Student: The target is a calponin-homology (CH) domain-containing protein from Percomorphaceae.

Target sequence: MAVHVTLNGTFLYNRYELLAWLNETLQTSFTKVEQACTGAAYCQLMDWLFPGSLDLSRVQFQCDTIMHSLHNFTLLQAAFRKAGVIRHIPIEPLMKRNSAVALTFLQWFKIFFDENNDGREYNALEARGGQSLVPLSPNARSLLPPPAGGAFLLPNQ

Starting nanobody: EVQLVESGGGLVKPGGSLRLSCAASGFTVGDNLMAWFRQAPGKEREFVSAIDSEGDLIYVDSVKGRFTISRDNAKNSLYLQMNSLRAEDTAVYYCAADVPVPGTNYPRDYWGQGTLVTVSS

This is the structural model for those sequences.
Amino acid sequence: MAVHVTLNGTFLYNRYELLAWLNETLQTSFTKVEQACTGAAYCQLMDWLFPGSLDLSRVQFQCDTIMHSLHNFTLLQAAFRKAGVIRHIPIEPLMKRNSAVALTFLQWFKIFFDENNDGREYNALEARGGQSLVPLSPNARSLLPPPAGGAFLLPNQ
Amino acid sequence: EVQLVESGGGLVKPGGSLRLSCAASGFTVGDNLMAWFRQAPGKEREFVSAIDSEGDLIYVDSVKGRFTISRDNAKNSLYLQMNSLRAEDTAVYYCAADVPVPGTNYPRDYWGQGTLVTVSS
């Protein structure tokens, strides 16, 4: 593995390496980094790293609206506080699916996860009851009424 | 059913204060994630502040130290105290809640009608 990060902040991993890691680690099938912007994947990584830092049953895995993302990121922020993690979560740009912020935060989280993972066994799919981490497709939009602001988080027709 | 009704918006000079209120019905404010969002003309709706069921508070950086979110479970209401207002705070402010649909596992977002805050010199 080629390590690219220095104290000057170069990226260690390209987006495809990060996605491969996230998919293998959480038993999921993301195709874009922005799909992690629901916050659910990050919440599950915290459940793995720090048991008791959050209640995984409260995570909104299946839906992708701005309020669901806000919900998940508030859980993530509370889990950081409980675990003593001092890191600002850029909630607003993540909820807006800002590509650069999404990539930077995922890379930070990968490094953070590797530094704190003690190797305990964790079955991610089982822990979330088989629920999908991949956000709803445009076809699934008809299952939820669009929120007044949620159109910015869902694919437009 | 679920309803959210905002009030308290108005015109205020920079440096001034306003308190927004959101009266909720059809669910319990204290049991659910409650949030304030805002939308300036020509811009996307953006997050301002939230309080979750455990009472944990979240603020966007631009309002931290100036805005205070709170709730009153006896009145089933959410509040946003806005101090040191700036022109960039001008927006329609929305109360929002994430409430599960009864009898299903589908969460549903509920939004109020919005209340206009204008900060103008």
């Amino acid at each position: 593995m080629a390590v690219h990060v220095t104290l000057n902040g170069t990226f260690l991993y390209n987006r495809y390496e990060l996605l491969a890691w996230l998919n293998e680690t959480l038993q999921t099938s993301f195709t874009k980094v922005e799909q992690a912007c629901t916050g659910a994947a990050y919440c599950q990584l915290m459940d793995w790293l720090f048991p008791g830092s959050l209640d995984l049953s409260r995570v909104q895995f299946q839906c992708d609206t701005i309020m669901h993302s806000l919900h998940n990121f508030t859980l993530l922020q509370a889990a950081f506080r409980k675990a003593g993690v001092i890191r600002h979560i850029p909630i607003e740009p993540l909820m807006k699916r800002n590509s650069a912020v999404a990539l930077t935060f995922l890379q930070w989280f990968k490094i953070f996860f590797d530094e704190n993972n003690d190797g305990r066994e964790y079955n991610a799919l089982e822990a979330r009851g088989g629920q999908s981490l991949v956000p709803l497709s445009p076809n699934a939009r008809s299952l939820l009424p669009p929120p007044a602001g949620g159109a910015f988080l869902l694919p437009n027709q | 059913e679920v309803q959210l009704v905002e009030s308290g918006g108005g015109l205020v000079k920079p440096g001034g204060s306003l308190r927004l209120s959101c009266a909720a019905s059809g669910f319990t404010v204290g049991d659910n994630l409650m949030a304030w969002f805002r939308q300036a003309p020509g811009k996307e709706r953006e997050f301002v502040s939230a309080i979750d069921s455990e009472g944990d508070l979240i603020y966007v950086d631009s309002v931290k130290g100036r805005f205070t979110i709170s709730r009153d479970n006896a009145k089933n209401s959410l509040y946003l105290q806005m101090n040191s207002l700036r022109a960039e705070d001008t927006a329609v402010y929305y109360c929002a809640a994430d409430v599960p649909v009864p009898g299903t596992n589908y969460p549903r977002d509920y939004w109020g009608q919005g209340t206009l805050v204008t900060v103008s010199s």

None of these binders has been made or assayed, so every structure and binding outcome here is a prediction.

Numbering straight along each chain, what does the binder edit Ile58Thr do in the first round?

Tutor: Predicted binding is about the same. Ile58, in CDR2, rests against the target's Thr74 and Ile91, while threonine makes a hydrogen bond to target Gln77 instead. The polar contact may roughly offset the lost packing. The starting design remains the template, meaning the best design so far, on which each edit is made.

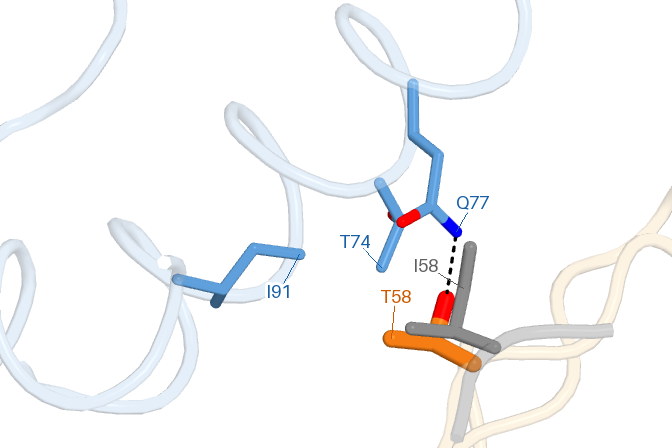
Ile58Thr is shown with target Thr74, Gln77 and Ile91, with the old side chain in gray, the new one in orange and the target's residues in blue. Each close-up shows one of several predicted models, with close polar atoms joined by dashes; some don't hold up in repeat predictions, and the text doesn't count them.

Student: What about Arg108Lys, in CDR3?

Tutor: It is far superior by the score and becomes the template. Arginine only grazes target His68, and lysine, also positive, has no consistent partner on the target. The binder settles into a different position, but the contacts at 108 don't explain the gain.

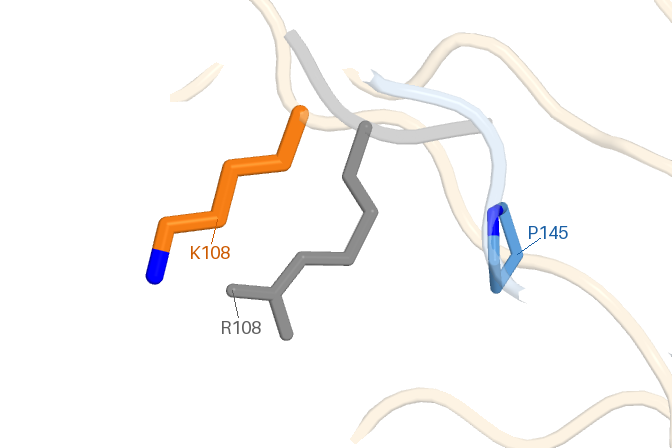
Arg108Lys is shown with target Pro145.

Student: How does Ile58Thr fare with Lys108 in place?

Tutor: Now it is predicted to be very damaging, so Ile58 stays. Threonine again trades packing against target Thr74 and Ile91 for a hydrogen bond to Gln77, but this time the binder also moves. The cost of that trade apparently depends on the rest of the design, so tolerance in one template need not carry over to another.

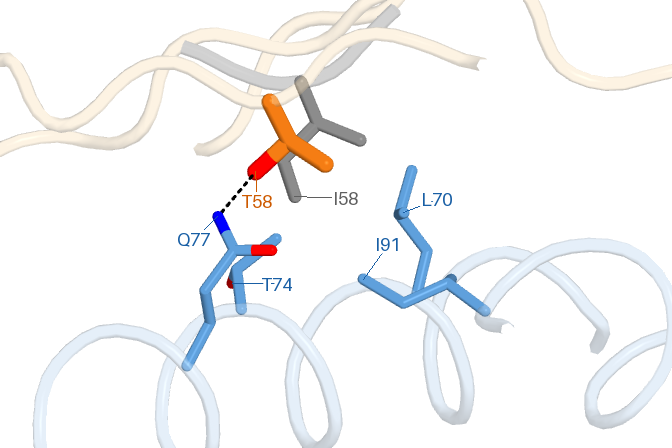
Ile58Thr appears alongside target Leu70, Thr74, Gln77 and Ile91.

Student: What happens with Ala35Ser, in CDR1?

Tutor: Predicted binding is much weaker, and the edit is dropped. Alanine's methyl group sits against target Met67, whereas serine makes only faint contact with Met67 and Leu70. A hydroxyl is probably a poor match for these nonpolar side chains, which offer little to replace its hydrogen bonds with water.

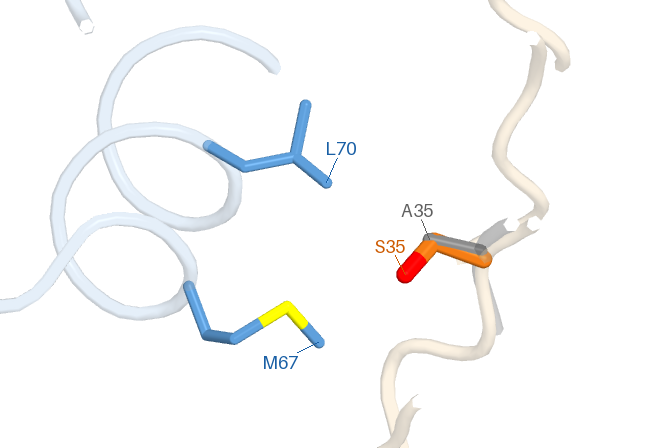
Ala35Ser is drawn with target Met67 and Leu70.

Student: And Ala50Leu, in CDR2?

Tutor: That is computed to be highly unfavorable, so alanine is kept. Ala50 contacts target Leu70, and leucine reaches both Leu70 and Thr74. The binder repositions, and its Phe37 also meets Leu70. The larger side chain may push the binder out of a better fit, despite the added contacts.

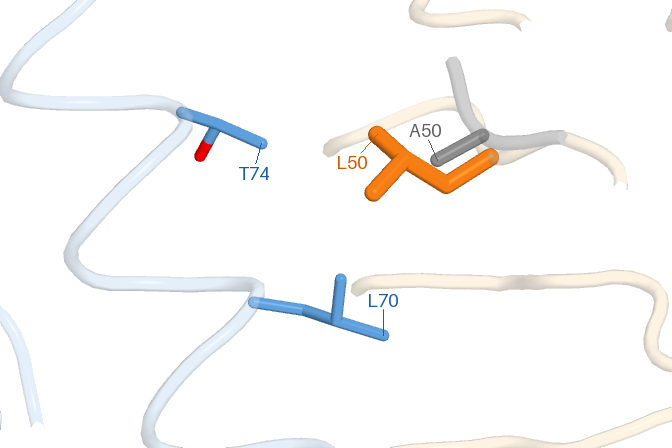
Ala50Leu is shown beside target Leu70 and Thr74.

Student: What does Asp109Leu do in CDR3?

Tutor: It is far inferior to the template by the score. Asp109 hydrogen-bonds to target Thr65 and lies against both Thr65 and Met67. Leucine, whose side chain cannot hydrogen-bond, keeps only the Met67 contact. The binder shifts, and the backbone of its Pro107 loses a hydrogen bond to target His68. Aspartate, which stays, plausibly helps hold this stretch of the loop in place.

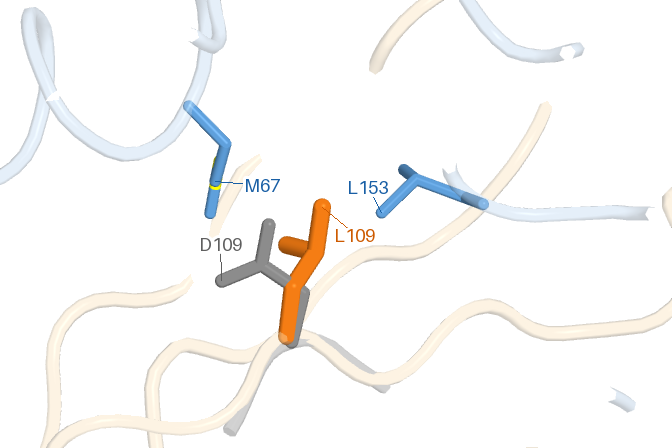
Asp109Leu is shown with target Met67 and Leu153, the old binder superimposed on the new pose.

Student: Back at binder position 35, what about Ala35Met?

Tutor: This too is predicted to be very damaging. Methionine extends alanine's contact with target Met67 to Leu70, but the interface rearranges. Binder Trp111 gains contact with Met67, while binder Ala50 leaves Leu70 and Pro107 loses its backbone bond to target His68. Binder Asp61 also replaces Glu46 as the negative charge near target Glu92. Taken with the serine result, this suggests that the position needs something both small and nonpolar, and it remains alanine.

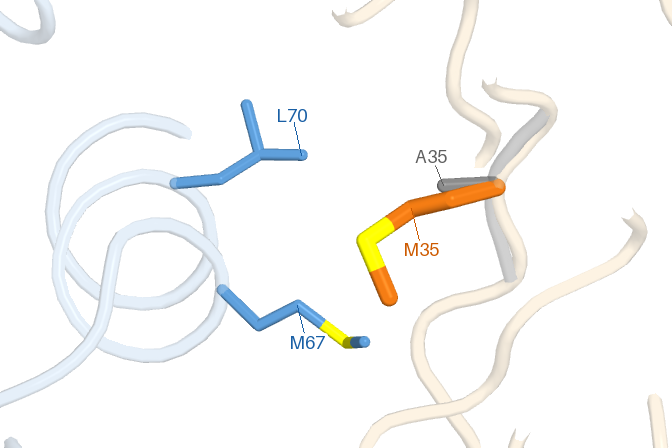
Ala35Met is drawn with target Met67 and Leu70, the old binder overlaid on the new pose.

Student: How does Asn105Ser, in CDR3, compare?

Tutor: Predicted binding is weaker, so the template stands. Asparagine brushes target Gln60 and Gln131, and serine brushes those two plus Ser57. Such light contacts give no clear reason for the loss.

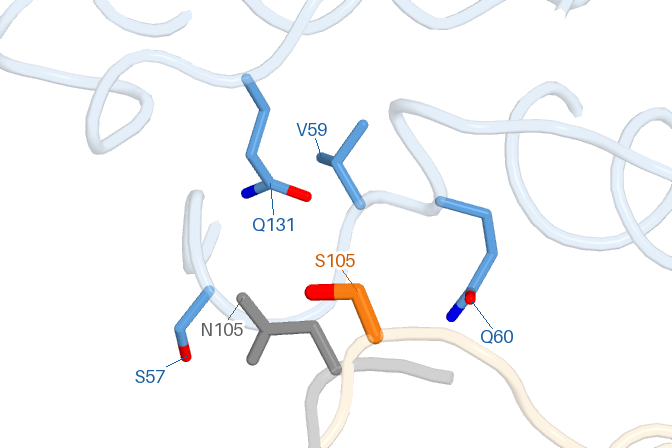
Asn105Ser appears with target Ser57, Val59, Gln60 and Gln131.

Student: And Asn105Tyr at the same spot?

Tutor: It is also computed to be unfavorable. Tyrosine gives up the faint contacts with target Gln60 and Gln131, finds no stable replacement, and the binder moves. Asparagine is retained over both a smaller and a larger residue, perhaps because it suits the shape of the loop.

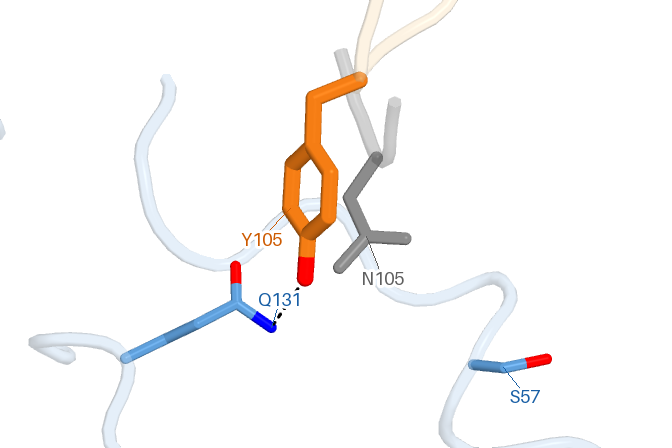
Asn105Tyr appears with target Ser57 and Gln131.

Student: What comes of Asp52Leu, in CDR2?

Tutor: By the score it is far inferior, and it is set aside. Asp52 only skims target Thr74. The leucine variant cannot be placed on the target with confidence, so there are no trustworthy new contacts to explain the result.

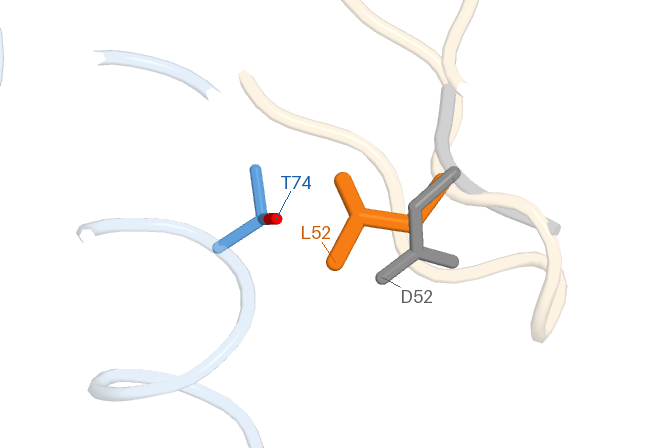
Asp52Leu is shown near target Thr74, the variant superimposed on the earlier design's pose.

Student: What about Leu33Pro, in CDR1?

Tutor: The edit is predicted to be severely damaging, so Leu33 stays. Leucine lies across Met67, Leu70 and His71 on a target helix, while the proline variant has no reliable modelled position. Proline has a shorter reach and restricts the backbone, so it may both remove packing and distort the binder locally.

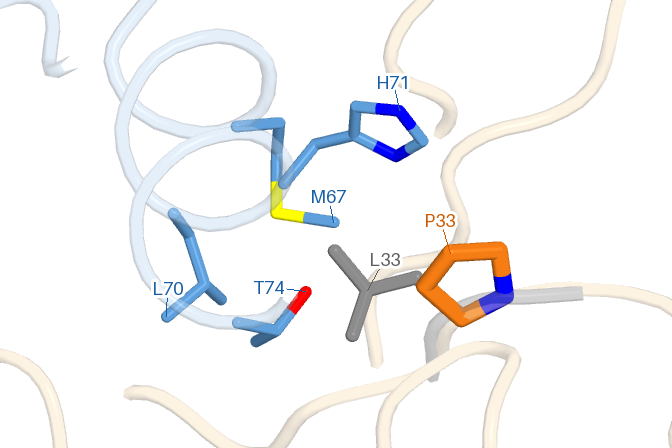
Leu33Pro is drawn with target Met67, Leu70, His71 and Thr74, the variant overlaid on the earlier design's pose.

Student: Returning to binder position 52, how does Asp52Thr do?

Tutor: Predicted binding is stronger, and Thr52 joins Lys108 in the template. Threonine sits against target Thr74, which aspartate hardly reached. Elsewhere, binder Arg45 gains a hydrogen bond to the backbone of target Pro146, and binder Ala50 loses contact with target Leu70. Since leucine fared so poorly, removing the charge is unlikely to be the whole reason. Threonine's compact, partly polar side chain probably fits the available space.

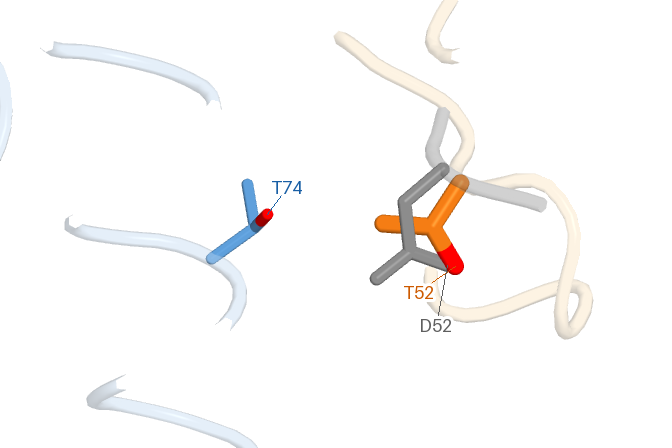
Asp52Thr is shown beside target Thr74.

Student: What does Glu54Tyr do, further along CDR2?

Tutor: It is computed to be strongly unfavorable and is not kept. Glu54 forms a salt bridge with target Arg58, whereas tyrosine leans on target Ala78, and the binder shifts. Binder Arg45 loses its bond to target Pro146, and binder Pro107 loses both its contact with target Gln60 and its backbone bond to His68. The harm may come from this wider disturbance around a bulky ring, so we can't pin it on the salt bridge.

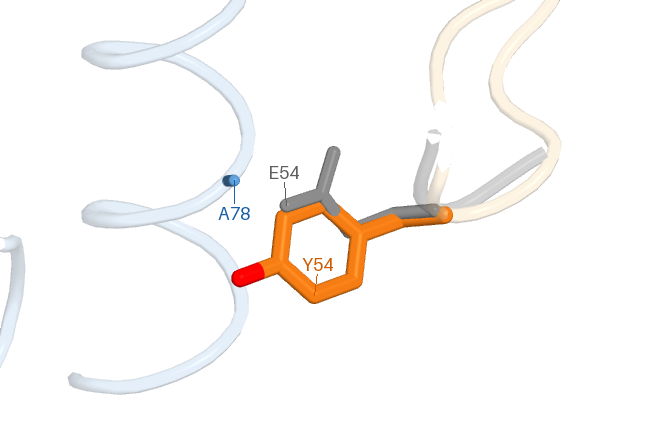
Glu54Tyr is shown with target Ala78, the old binder superimposed on the new pose.

Student: And Ala97Gly, in CDR3?

Tutor: It is predicted to be tolerated, with no real gain, so the template is unchanged. Alanine and glycine both make only marginal contact with target Met67, suggesting that the methyl group adds little there. Binder Arg45 loses its contacts with target Pro146 and Pro147 at no evident cost.

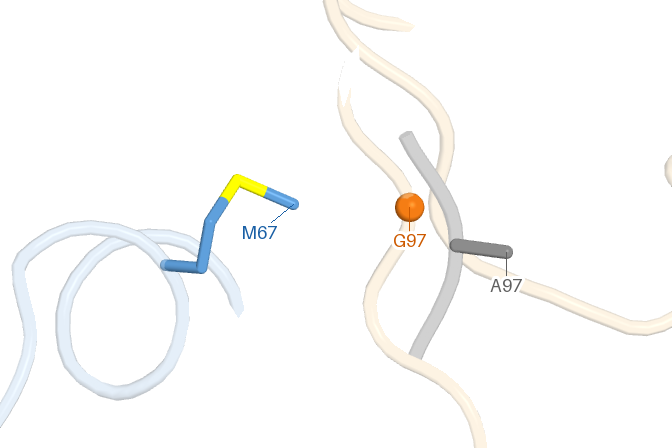
Ala97Gly is drawn with target Met67.

Student: How does the round with neighboring Asp98Leu turn out?

Tutor: That edit is predicted to be advantageous and enters the template. Aspartate contacts target Met67, while leucine covers Met67, His68 and His71. The backbone of binder Asn105 also gains a hydrogen bond to target Gln60, although binder Arg45 comes away from target Pro147. Leucine likely suits the methionine and the histidine rings better, and it avoids the cost of partly burying a charge.

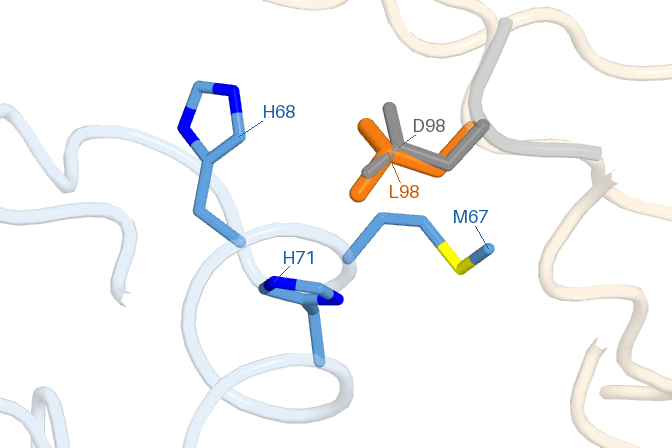
Asp98Leu appears with target Met67, His68 and His71.

Student: What about Tyr106Arg, also in CDR3?

Tutor: The score is about level, and Tyr106 stays. Tyrosine lies against target Gln62, Asp64 and His68 and hydrogen-bonds to Asp64. Arginine loses Gln62 but keeps the other two, forming a salt bridge with Asp64. Either side chain seems able to supply both packing and a polar partner for that aspartate.

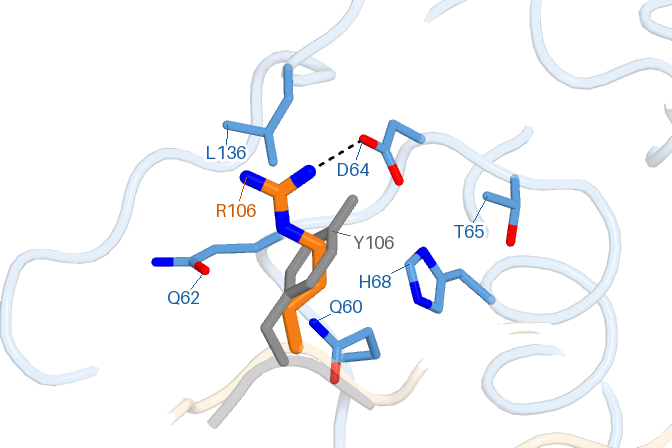
Tyr106Arg is shown among target Gln60, Gln62, Asp64, Thr65, His68 and Leu136.

Student: And Glu54Arg, back in CDR2?

Tutor: Predicted binding is essentially unchanged, so the template keeps Glu54. The salt bridge to target Arg58 disappears, and arginine only grazes Arg58 and Ala78. Binder Asp61 gains a hydrogen bond to target His88, which may compensate. Since even a charge reversal is tolerated, the bridge looks dispensable in this template. Flexible arginine may be easier to accommodate than tyrosine, although the tyrosine variant also lacked Leu98.

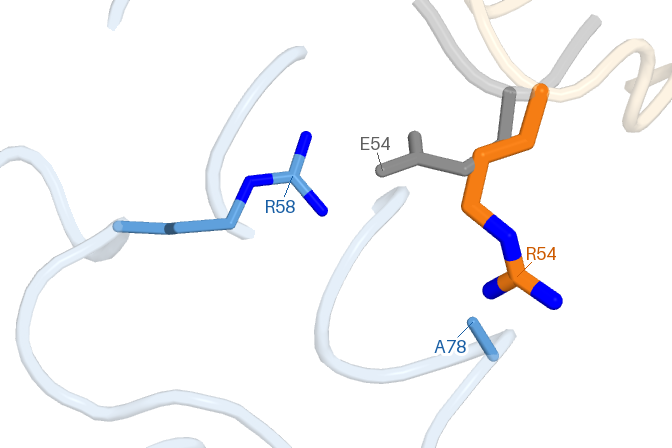
Glu54Arg is drawn with target Arg58 and Ala78.

Student: Which design is best overall?

Tutor: The one carrying Asp52Thr/Asp98Leu/Arg108Lys. Its predicted binding is far stronger than the starting design's, and its interface is modelled with confidence.

Its sequence: EVQLVESGGGLVKPGGSLRLSCAASGFTVGDNLMAWFRQAPGKEREFVSAITSEGDLIYVDSVKGRFTISRDNAKNSLYLQMNSLRAEDTAVYYCAALVPVPGTNYPKDYWGQGTLVTVSS

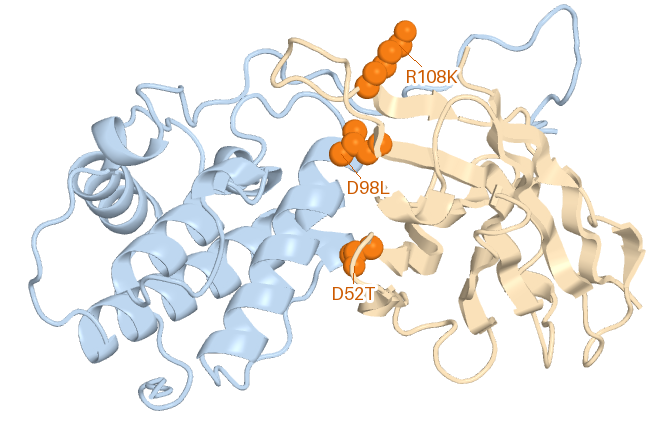
The whole final complex is shown with the target in pale blue, the binder in pale orange and the side chains that differ from the start as orange spheres.

Student: So what does this target want from a binder?

Tutor: The predictions favor a closely fitted nonpolar surface over the target helix running from Ile66 to Thr74, especially around Met67 and Leu70. The binder supplies it with Leu33, Ala35, Ala96 and Leu98, plus the framework's Phe37 and Phe47. Compact Thr52 and nonpolar Ile58 meet target Thr74.

Around that core, they favor keeping the CDR3 hydrogen bonds, from binder Asp109 to target Thr65 and from the Pro107 backbone to target His68. Binder position 106 can pair with target Asp64 through tyrosine or arginine. Binder Lys108 and Asn105 are preferred for reasons the contacts leave unclear. Binder Glu54 and Asp56 form salt bridges to target Arg58 and Arg81, though the first appears replaceable and the second is never varied.

On the binder, the predictions argue against serine or methionine at 35, leucine at 50, 52 or 109, proline at 33, tyrosine at 54 and, with Lys108 present, threonine at 58. They favor added nonpolar surface where there seems to be room, as at 98, and small side chains where the fit already looks tight.